Student: The target is a leucine-rich repeat domain-containing protein from a Bacteroidaceae bacterium: MKRNLLFTLMALLPIVANAYNAKIDGIYYNFSGENATVTSDGTNSYTGEVVIPESVIYNGGVYRVTSIGYRAFYGCSGLTSVTIPNSVTEIGDMVFNGCSSLTSVTIPESVTSISGSAFYGCI

The starting antibody Fv, with heavy (HC) and light (LC) chains each numbered sequentially, is: VH: QVQLQQSGPELVRPGVSVKISCKGSGHTSDRDAVHWVRQSHVKSLEWIGVIALGGDVTNYNQRFKGKATMTVDKSSSTAYLELARLTSEDSAIYYCSRYHGTDDTVEDYWGQGTTLTVSS VL: DIMLTQSPLSLPVSLGDQASISCRSSQGLVDGNGNTYLEWYLQKPGQSPKLLIYKVSNRYSGVPDRFSGSGSGTDFILKISRVEAEDLGVYYCFQLGIDTSTFGGGTKLEIK

The two are predicted to dock like this:
């Protein structure tokens, strides 16, 4: 029944790339409840300066950006700065892994959870 | 619940600007969206755009860019629609609606409408 | 922009009849979540529009169960199982888009 079928399906590694619901003004998001999570399309697509908004409009509704998800900026070696709004409370695992050109990141006081691996490989 | 009050009717000459207000009484949320819609005698409803009640994000119908400017005064939770360089084609009833939606539920409230007449 | 085409433009009925109103989109309305953000509104003379249906088939709070919405892809239908006098007015479909949201042209439900 549900034994290892989910495991077998997950072995299709091309789908392991982050899923996203929408791309809005160059940023990828997943939406749940009244909140948005910054994510990626799995291709290191972020470069230069990224300013994460406090809220986004998605299909007519307002969603507050509350988290930066697993590997959202993973391997984005051309990313030079990220502005994180005060609405974000959680920064996920490996978010900035491989961001070798990142010269400025300010973590707002609203962030209460940062994975220990979030900044691996930034310097 | 939310009741929306819009500013009163406007009769103006072509070429001027007008600013329409939309204010709710009662509880508001930063996650409320204010939509602006107009309706003329010859056209159906036209969507102008949406602004978050937090004031930091907007999305405009391309047809109204340069014509319409949406703002919010966060301290009073009042949304504004400014219309520039008015012509007779801008004569319409302008509505605001306050929209709050999640995956499973929606709240939607409309103002009474503001009639704008642009004279010749 | 996504265009919504409603038919008919005018729908004369007798009270108690079933009514069906069609809304066709110029392109599919399914988003990345698999949701479709298509709504139905009723506007009575001299009043603001009132939400009836959201996300294709969900009745808004206080809307009688004689109203139902259905459809997928590009084709959507609003049905009224037994028309009452309070149901008369102009019906609009509306799609909430990532870029631009749009209304259909309207369908006037009126007495024969």
């Amino acid at each position: 029944m549900k034994r290892n079928l989910l495991f077998t399906l997950m072995a299709l590694l091309p789908i392991v790339a982050n899923a996203y619901n929408a791309k809005i003004d160059g940023i990828y998001y997943n939406f749940s409840g009244e909140n948005a999570t910054v994510t990626s399309d799995g291709t290191n697509s972020y470069t230069g300066e990224v300013v994460i908004p406090e809220s986004v409009i998605y299909n007519g509704g307002v969603y507050r950006v509350t988290s930066i998800g697993y590997r959202a900026f993973y391997g984005c070696s051309g990313l030079t700065s990220v502005t994180i709004p005060n609405s974000v409370t959680e920064i996920g695992d490996m978010v900035f892994n491989g961001c070798s050109s990142l010269t400025s990141v300010t973590i707002p006081e609203s962030v209460t959870s940062i994975s220990g691996s979030a900044f691996y490989g930034c310097i | 619940q939310v009741q929306l009050q819009q500013s009163g009717p406007e009769l103006v000459r072509p070429g001027v600007s007008v600013k329409i207000s939309c204010k709710g009484s009662g509880h508001t949320s930063d996650r409320d969206a204010v939509h602006w819609v107009r309706q003329s005698h010859v056209k159906s409803l036209e969507w102008i755009g949406v602004i978050a009640l937090g004031g930091d994000v907007t999305n405009y119908n391309q047809r109204f860019k340069g014509k319409a400017t949406m703002t919010v005064d966060k301290s009073s939770s009042t949304a504004y629609l400014e219309l520039a360089r008015l012509t007779s084609e801008d004569s319409a009833i302008y509505y605001c609606s306050r929209y709050h939606g999640t995956d499973d539920t929606v709240e939607d409230y409309w103002g009474q409408g503001t009639t704008l007449t642009v004279s010749s | 922009d996504i265009m919504l085409t409603q038919s008919p433009l005018s729908l004369p009925v007798s009270l108690g009849d079933q009514a069906s109103i069609s809304c066709r989109s110029s392109q599919g309305l399914v988003d990345g979540n698999g949701n479709t953000y298509l709504e139905w509104y009723l506007q009575k003379p001299g009043q603001s529009p009132k939400l009836l249906i959201y996300k294709v088939s969900n009745r808004y709070s206080g809307v009688p169960d004689r109203f139902s919405g259905s459809g997928s892809g590009t084709d959507f239908i609003l049905k009224i199982s037994r028309v009452e006098a309070e149901d008369l007015g102009v019906y609009y479909c509306f799609q909430l888009g990532i870029d631009t949201s749009t209304f259909g042209g309207g369908t006037k439900l009126e007495i024969k």

All structures and binding outcomes here are computed predictions, not assay measurements.

What verdict would you give HC R31N, A33V and I51N together?

Tutor: Unfavourable; predicted binding drops sharply. HC R31 in CDR-H1 forms a salt bridge with target E34 and hydrogen-bonds to target N35. Asparagine still reaches E34 but loses both interactions. HC V33 now rests against target G60, HC H35 loses its hold there, and HC 51 stays marginal. The lost charge may matter, but no change is isolated.

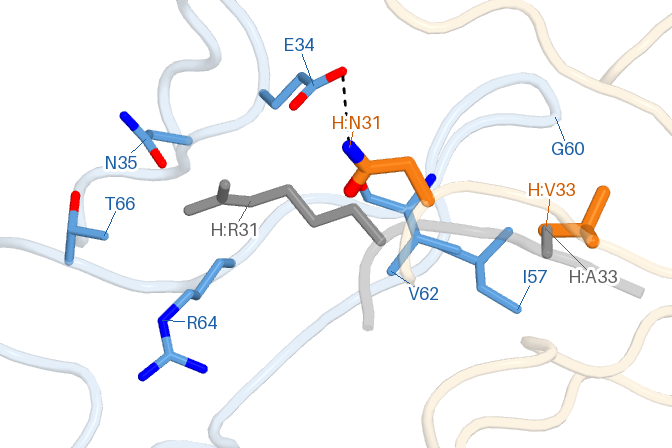
HC R31N and A33V near target E34, N35 and G60, with old side chains gray, new ones orange and target residues blue. These views use one predicted model apiece and draw its polar contacts as dashes; only those that persist from model to model count as bonds in the text.

Student: What's the effect of HC A33Q and V50L with LC Y37H?

Tutor: Negative, strongly so in the prediction. HC A33 grazes target G60 and V62, HC V50 packs against target I57, and LC Y37 against target N59. The variant has no reliable placement, so crowding by the larger HC residues is only a guess.

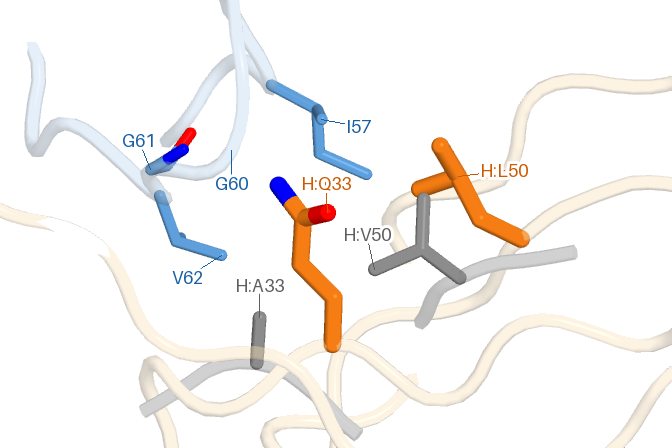
HC A33Q and V50L near target I57, G60 and V62.

Student: LC G32S: keep or toss?

Tutor: Either; predicted binding hardly moves, so the incumbent stays. This CDR-L1 glycine skims target N21 and Y58, and serine merely skims Y20 and N21. LC D31 loses its hydrogen bond to target N59, at no evident cost.

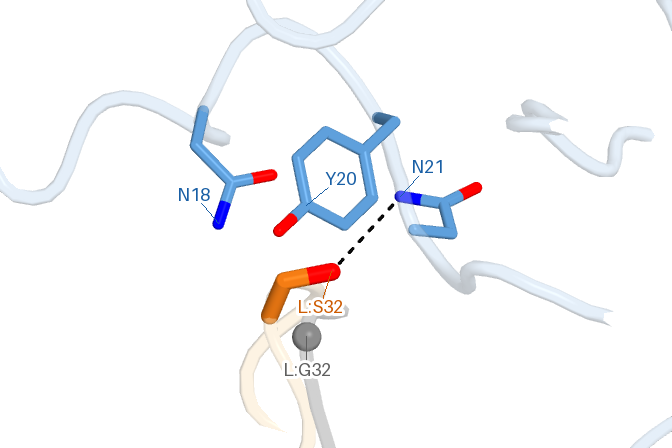
LC G32S beside target Y20 and N21.

Student: Your verdict on HC V57G?

Tutor: Unfavourable; predicted binding falls steeply. This CDR-H2 valine lies against target S55 and I57, and with glycine no dependable complex emerges. Removing the side chain probably costs nonpolar packing and may loosen the loop.

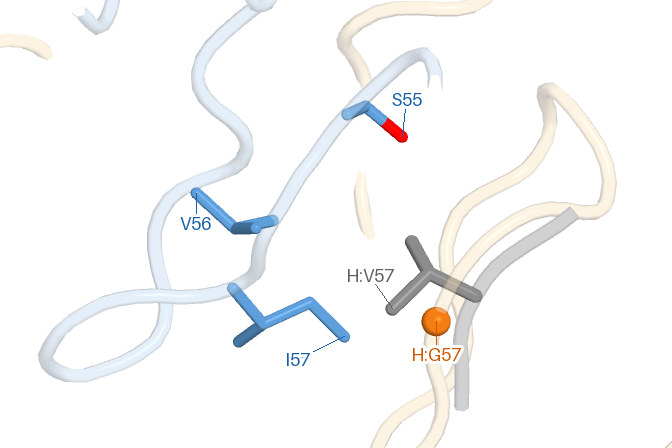
HC V57G beside target S55 and I57.

Student: And the effect of LC N33Q?

Tutor: Positive; predicted binding improves, making this the incumbent. Asparagine packs against target N21. Glutamine, one carbon longer, also reaches target Y20 and hydrogen-bonds to N30. HC D103 picks up target S32 and G33, while some LC bonds to target N59 disappear. The amide's extra reach plausibly explains the gain.

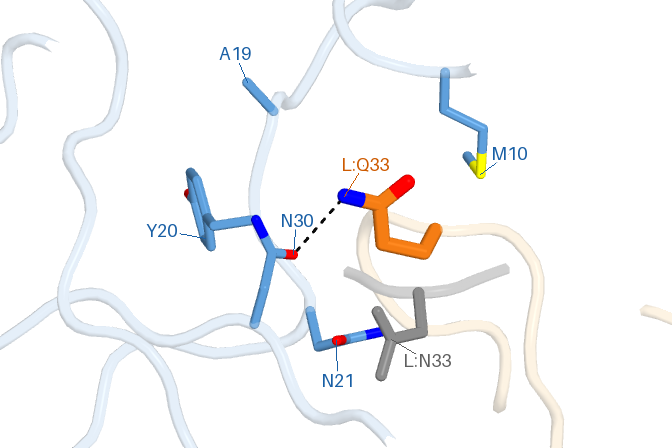
LC N33Q near target Y20, N21 and N30, with the old binder laid onto the new pose.

Student: Keep or toss HC D103I?

Tutor: Either; modelled binding is about level, and the aspartate stays. Its contacts from CDR-H3 to target S32 and G33 give way to a bond from the isoleucine's backbone to target Y63. They seem replaceable.

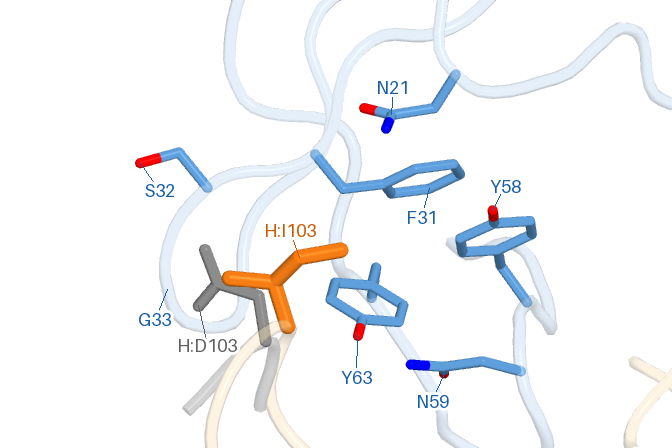
HC D103I near target S32, G33 and Y63.

Student: How do you judge HC R31N, G101M and D103E?

Tutor: Unfavourable; predicted binding is far weaker. HC N31 again forfeits the salt bridge to target E34 and the bond to N35. HC M101 only brushes the target, much as glycine does, and HC E103 touches target G33 without the aspartate's hydrogen bond. R31N is a repeat suspect, though never alone.

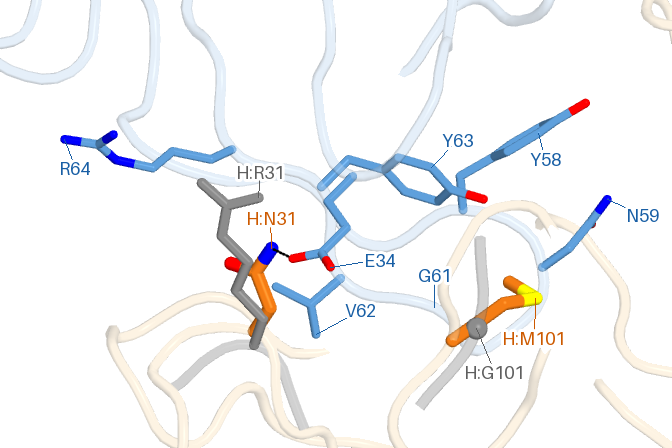
HC R31N and G101M near target E34, N59 and Y63.

Student: A verdict on HC T28I and D56G with LC Q33N?

Tutor: Negative; expected binding declines. HC 28 stays clear of the target, and HC D56G removes a like charge near target E54. LC 33, asparagine again, gives up target Y20 and N30 while bonding to Y58. Undoing the earlier gain could account for the decline, though the HC changes may contribute.

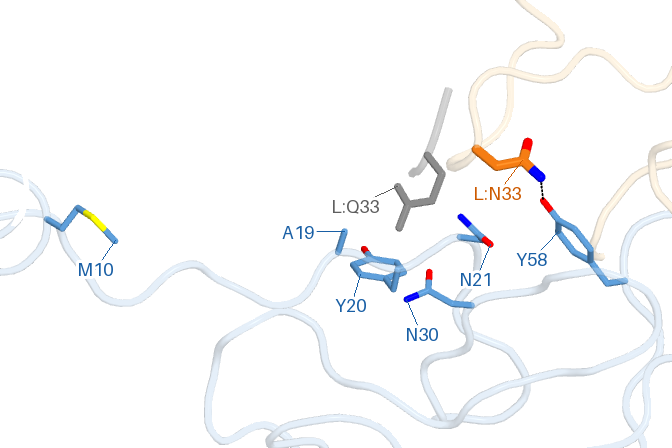
LC Q33N near target Y20, N21, N30 and Y58.

Student: HC G101E with LC D31L and G32D: keep or toss?

Tutor: Toss; predicted binding worsens greatly, with no trustworthy pose. In the incumbent, LC D31 hydrogen-bonds to target N21 and Y58, which leucine's side chain cannot do. LC G32 bonds backbone to backbone with target N21, and HC G101 grazes target Y63. Any of the changes could be responsible.

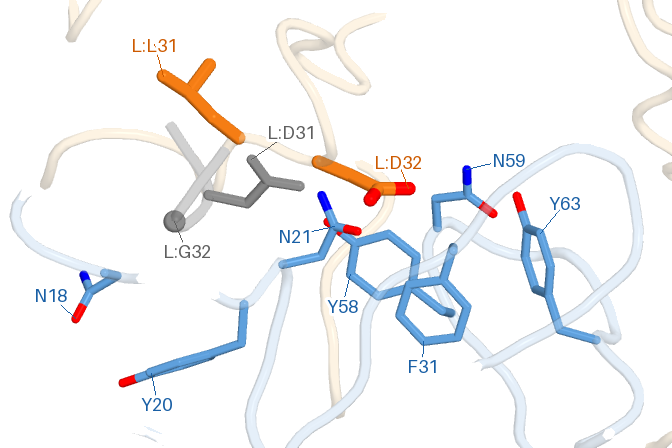
LC G32D and D31L near target N21 and Y58, with the variant laid onto the earlier design's pose.

Student: What's your verdict on HC G101R?

Tutor: Favourable; predicted binding rises, and this becomes the incumbent. Where glycine hardly meets target Y63, arginine hydrogen-bonds to it and to the backbone of target Y58 and N59. A long side chain rich in donors seems suited to this turn's carbonyls. The pose also shifts, giving HC D30 a salt bridge with target R64.

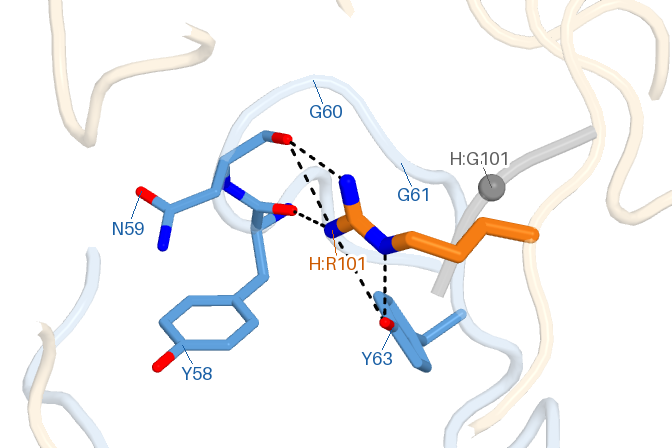
HC G101R beside target Y58, N59 and Y63.

Student: What effect do HC A33K, T58K and Y99R have?

Tutor: Negative; modelled binding is much poorer, and no convincing complex forms. HC A33 and Y99 face target G60, while HC T58 skims target I57. Long, charged side chains may fit badly against these uncharged residues, but their effects can't be separated.

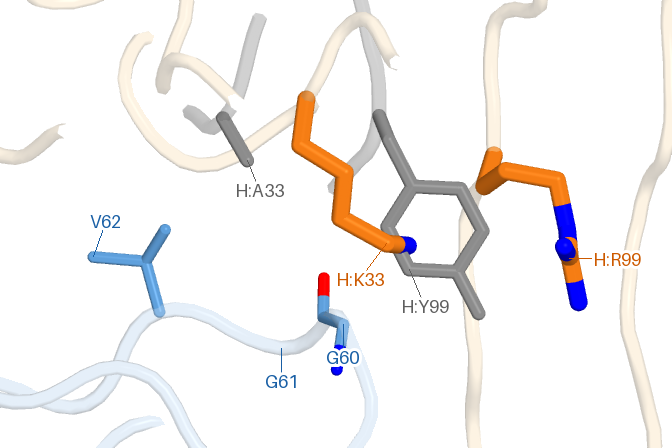
HC A33K and Y99R near target G60, G61 and V62.

Student: Would you keep HC D30N, R31W and H100L?

Tutor: Toss them; predicted binding suffers badly. HC 30 and 31 lose steady contact, including their salt bridges to target R64 and E34, and HC L100 cannot make histidine's hydrogen bond to E34. The pose moves, and HC R101 loses bonds too. This patch appears to need polar partners.

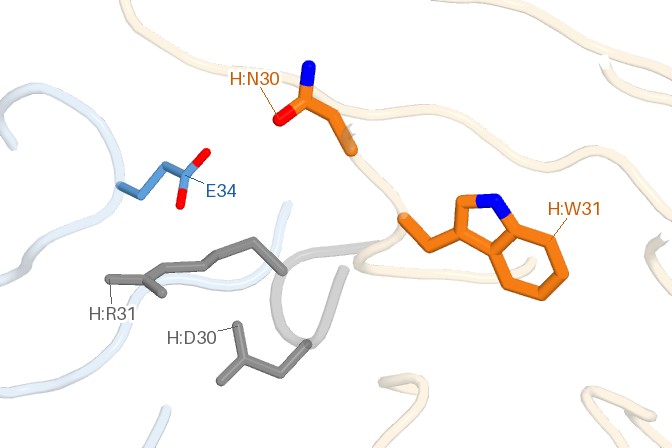
HC R31W and D30N near target E34, with the old binder laid onto the new pose.

Student: Your verdict on LC L96D?

Tutor: Unfavourable; computed binding goes down. The CDR-L3 leucine packs against target N59, whereas aspartate scarcely reaches it, and the binder sits differently. A short, charged side chain is probably a poor substitute for that nonpolar support.

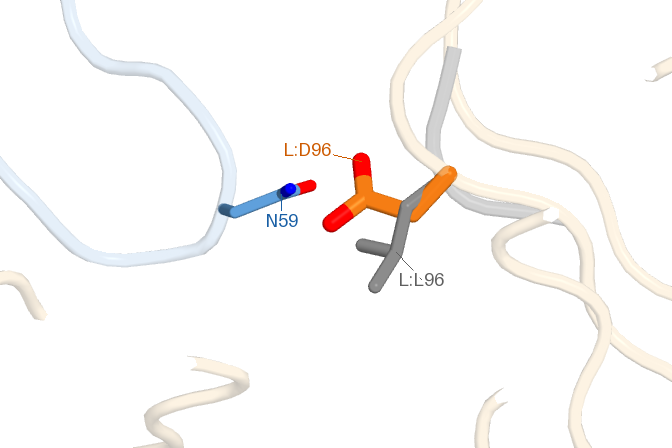
LC L96D beside target N59, with the old binder laid onto the new pose.

Student: LC Y37F?

Tutor: Neutral in the prediction, so tyrosine stays. Phenylalanine preserves the packing against target N59 and adds Y58, while other contacts reshuffle. The hydroxyl looks dispensable.

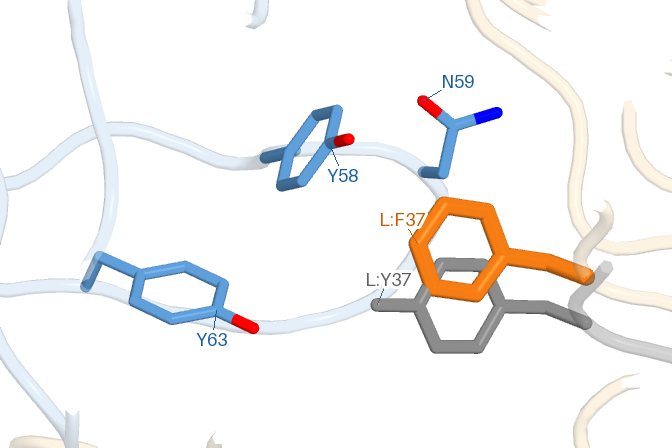
LC Y37F beside target Y58 and N59.

Student: Keep or toss HC Y99N?

Tutor: Either; expected binding is about the same, and the incumbent stands. Tyrosine covers target G60 and G61, while asparagine only grazes G60. In a shifted pose, HC R101 covers both glycines instead, perhaps compensating, although its bonds to the target backbone and HC D30's salt bridge are lost.

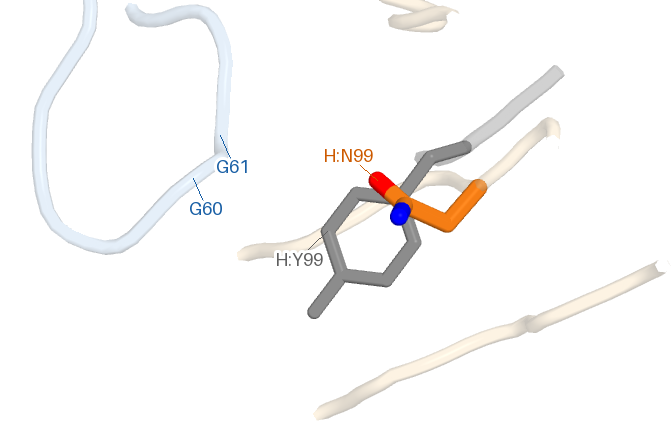
HC Y99N beside target G60 and G61.

Student: What verdict for HC G55S with LC G32S and D99V?

Tutor: Favourable; predicted binding goes up, and the incumbent takes all three. HC 55 and LC 99 start without steady contacts. Now HC S55 packs against target E54 and hydrogen-bonds to target S55, and LC V99 meets the nonpolar target I24. LC S32 goes from skimming target N21 to bonding with its backbone. These seem to outweigh losing HC R31's salt bridge and HC H35's contact with target G60. G32S alone is neutral in the starting design, but credit here can't be assigned.

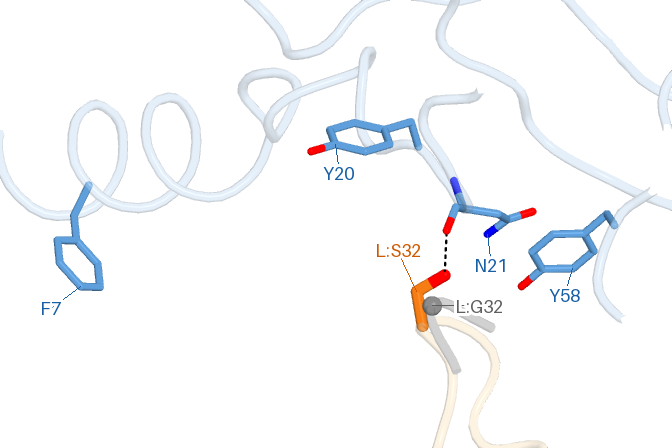
LC G32S near target Y20, N21 and Y58.

Student: And the effect of HC R101L and T102S with LC G97W?

Tutor: Negative; predicted binding weakens, so the incumbent stays. HC L101 touches target G60 but loses arginine's bonds to target Y58, N59 and Y63. HC S102 largely lets go of target E34, and LC W97 packs against target N59 without glycine's backbone bonds. Lost hydrogen bonding is a likely cause, perhaps shared among the changes.

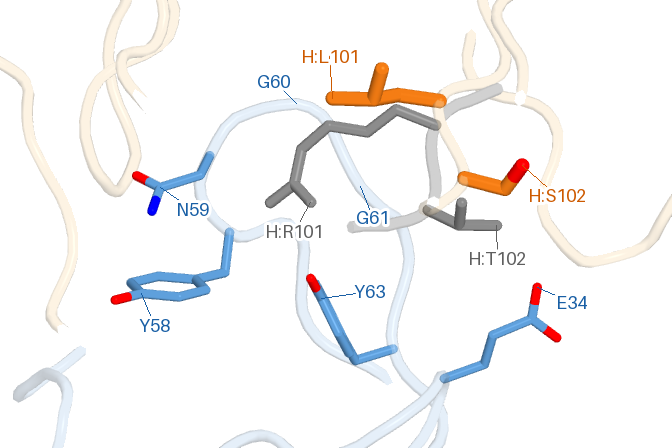
HC R101L and T102S near target E34, Y58, N59 and Y63.

Student: Which design is best overall?

Tutor: The one carrying HC G55S and G101R with LC G32S, N33Q and D99V. Its modelled interface is confident, and it is predicted to bind far better than the start: VH: QVQLQQSGPELVRPGVSVKISCKGSGHTSDRDAVHWVRQSHVKSLEWIGVIALGSDVTNYNQRFKGKATMTVDKSSSTAYLELARLTSEDSAIYYCSRYHRTDDTVEDYWGQGTTLTVSS VL: DIMLTQSPLSLPVSLGDQASISCRSSQGLVDSQGNTYLEWYLQKPGQSPKLLIYKVSNRYSGVPDRFSGSGSGTDFILKISRVEAEDLGVYYCFQLGIVTSTFGGGTKLEIK

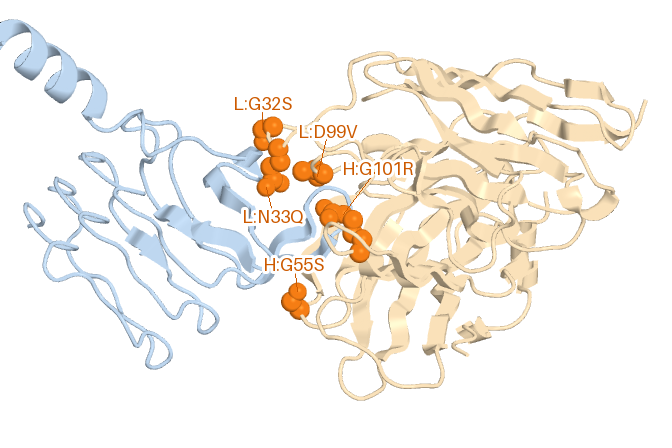
The whole final complex, target pale blue and binder pale orange, with side chains that differ from the start as orange spheres.

Student: So what does this target want from a binder?

Tutor: The predictions favour surrounding the target's Y58–G61 turn with hydrogen bonds and packing: arginine at HC 101, leucine at LC 96, backbone bonds from LC 97 and 98, and an aromatic ring at LC 37. They also favour valine at HC 57, in the nonpolar CDR-H2 patch by target S55 and I57, and glutamine's reach at LC 33 near target N21.

With less certainty, since the evidence comes from combined changes, they favour HC D30, R31 and H100 facing target R64, N35 and E34, aspartate at LC 31, serines at HC 55 and LC 32, and valine at LC 99 against target I24. HC 99 and 103 tolerate the single changes tried.

They argue against glycine at HC 57 and aspartate at LC 96 and, more tentatively, against enlarging HC A33 or replacing the polar contacts at HC 31, HC 101 and LC 31 with nonpolar side chains.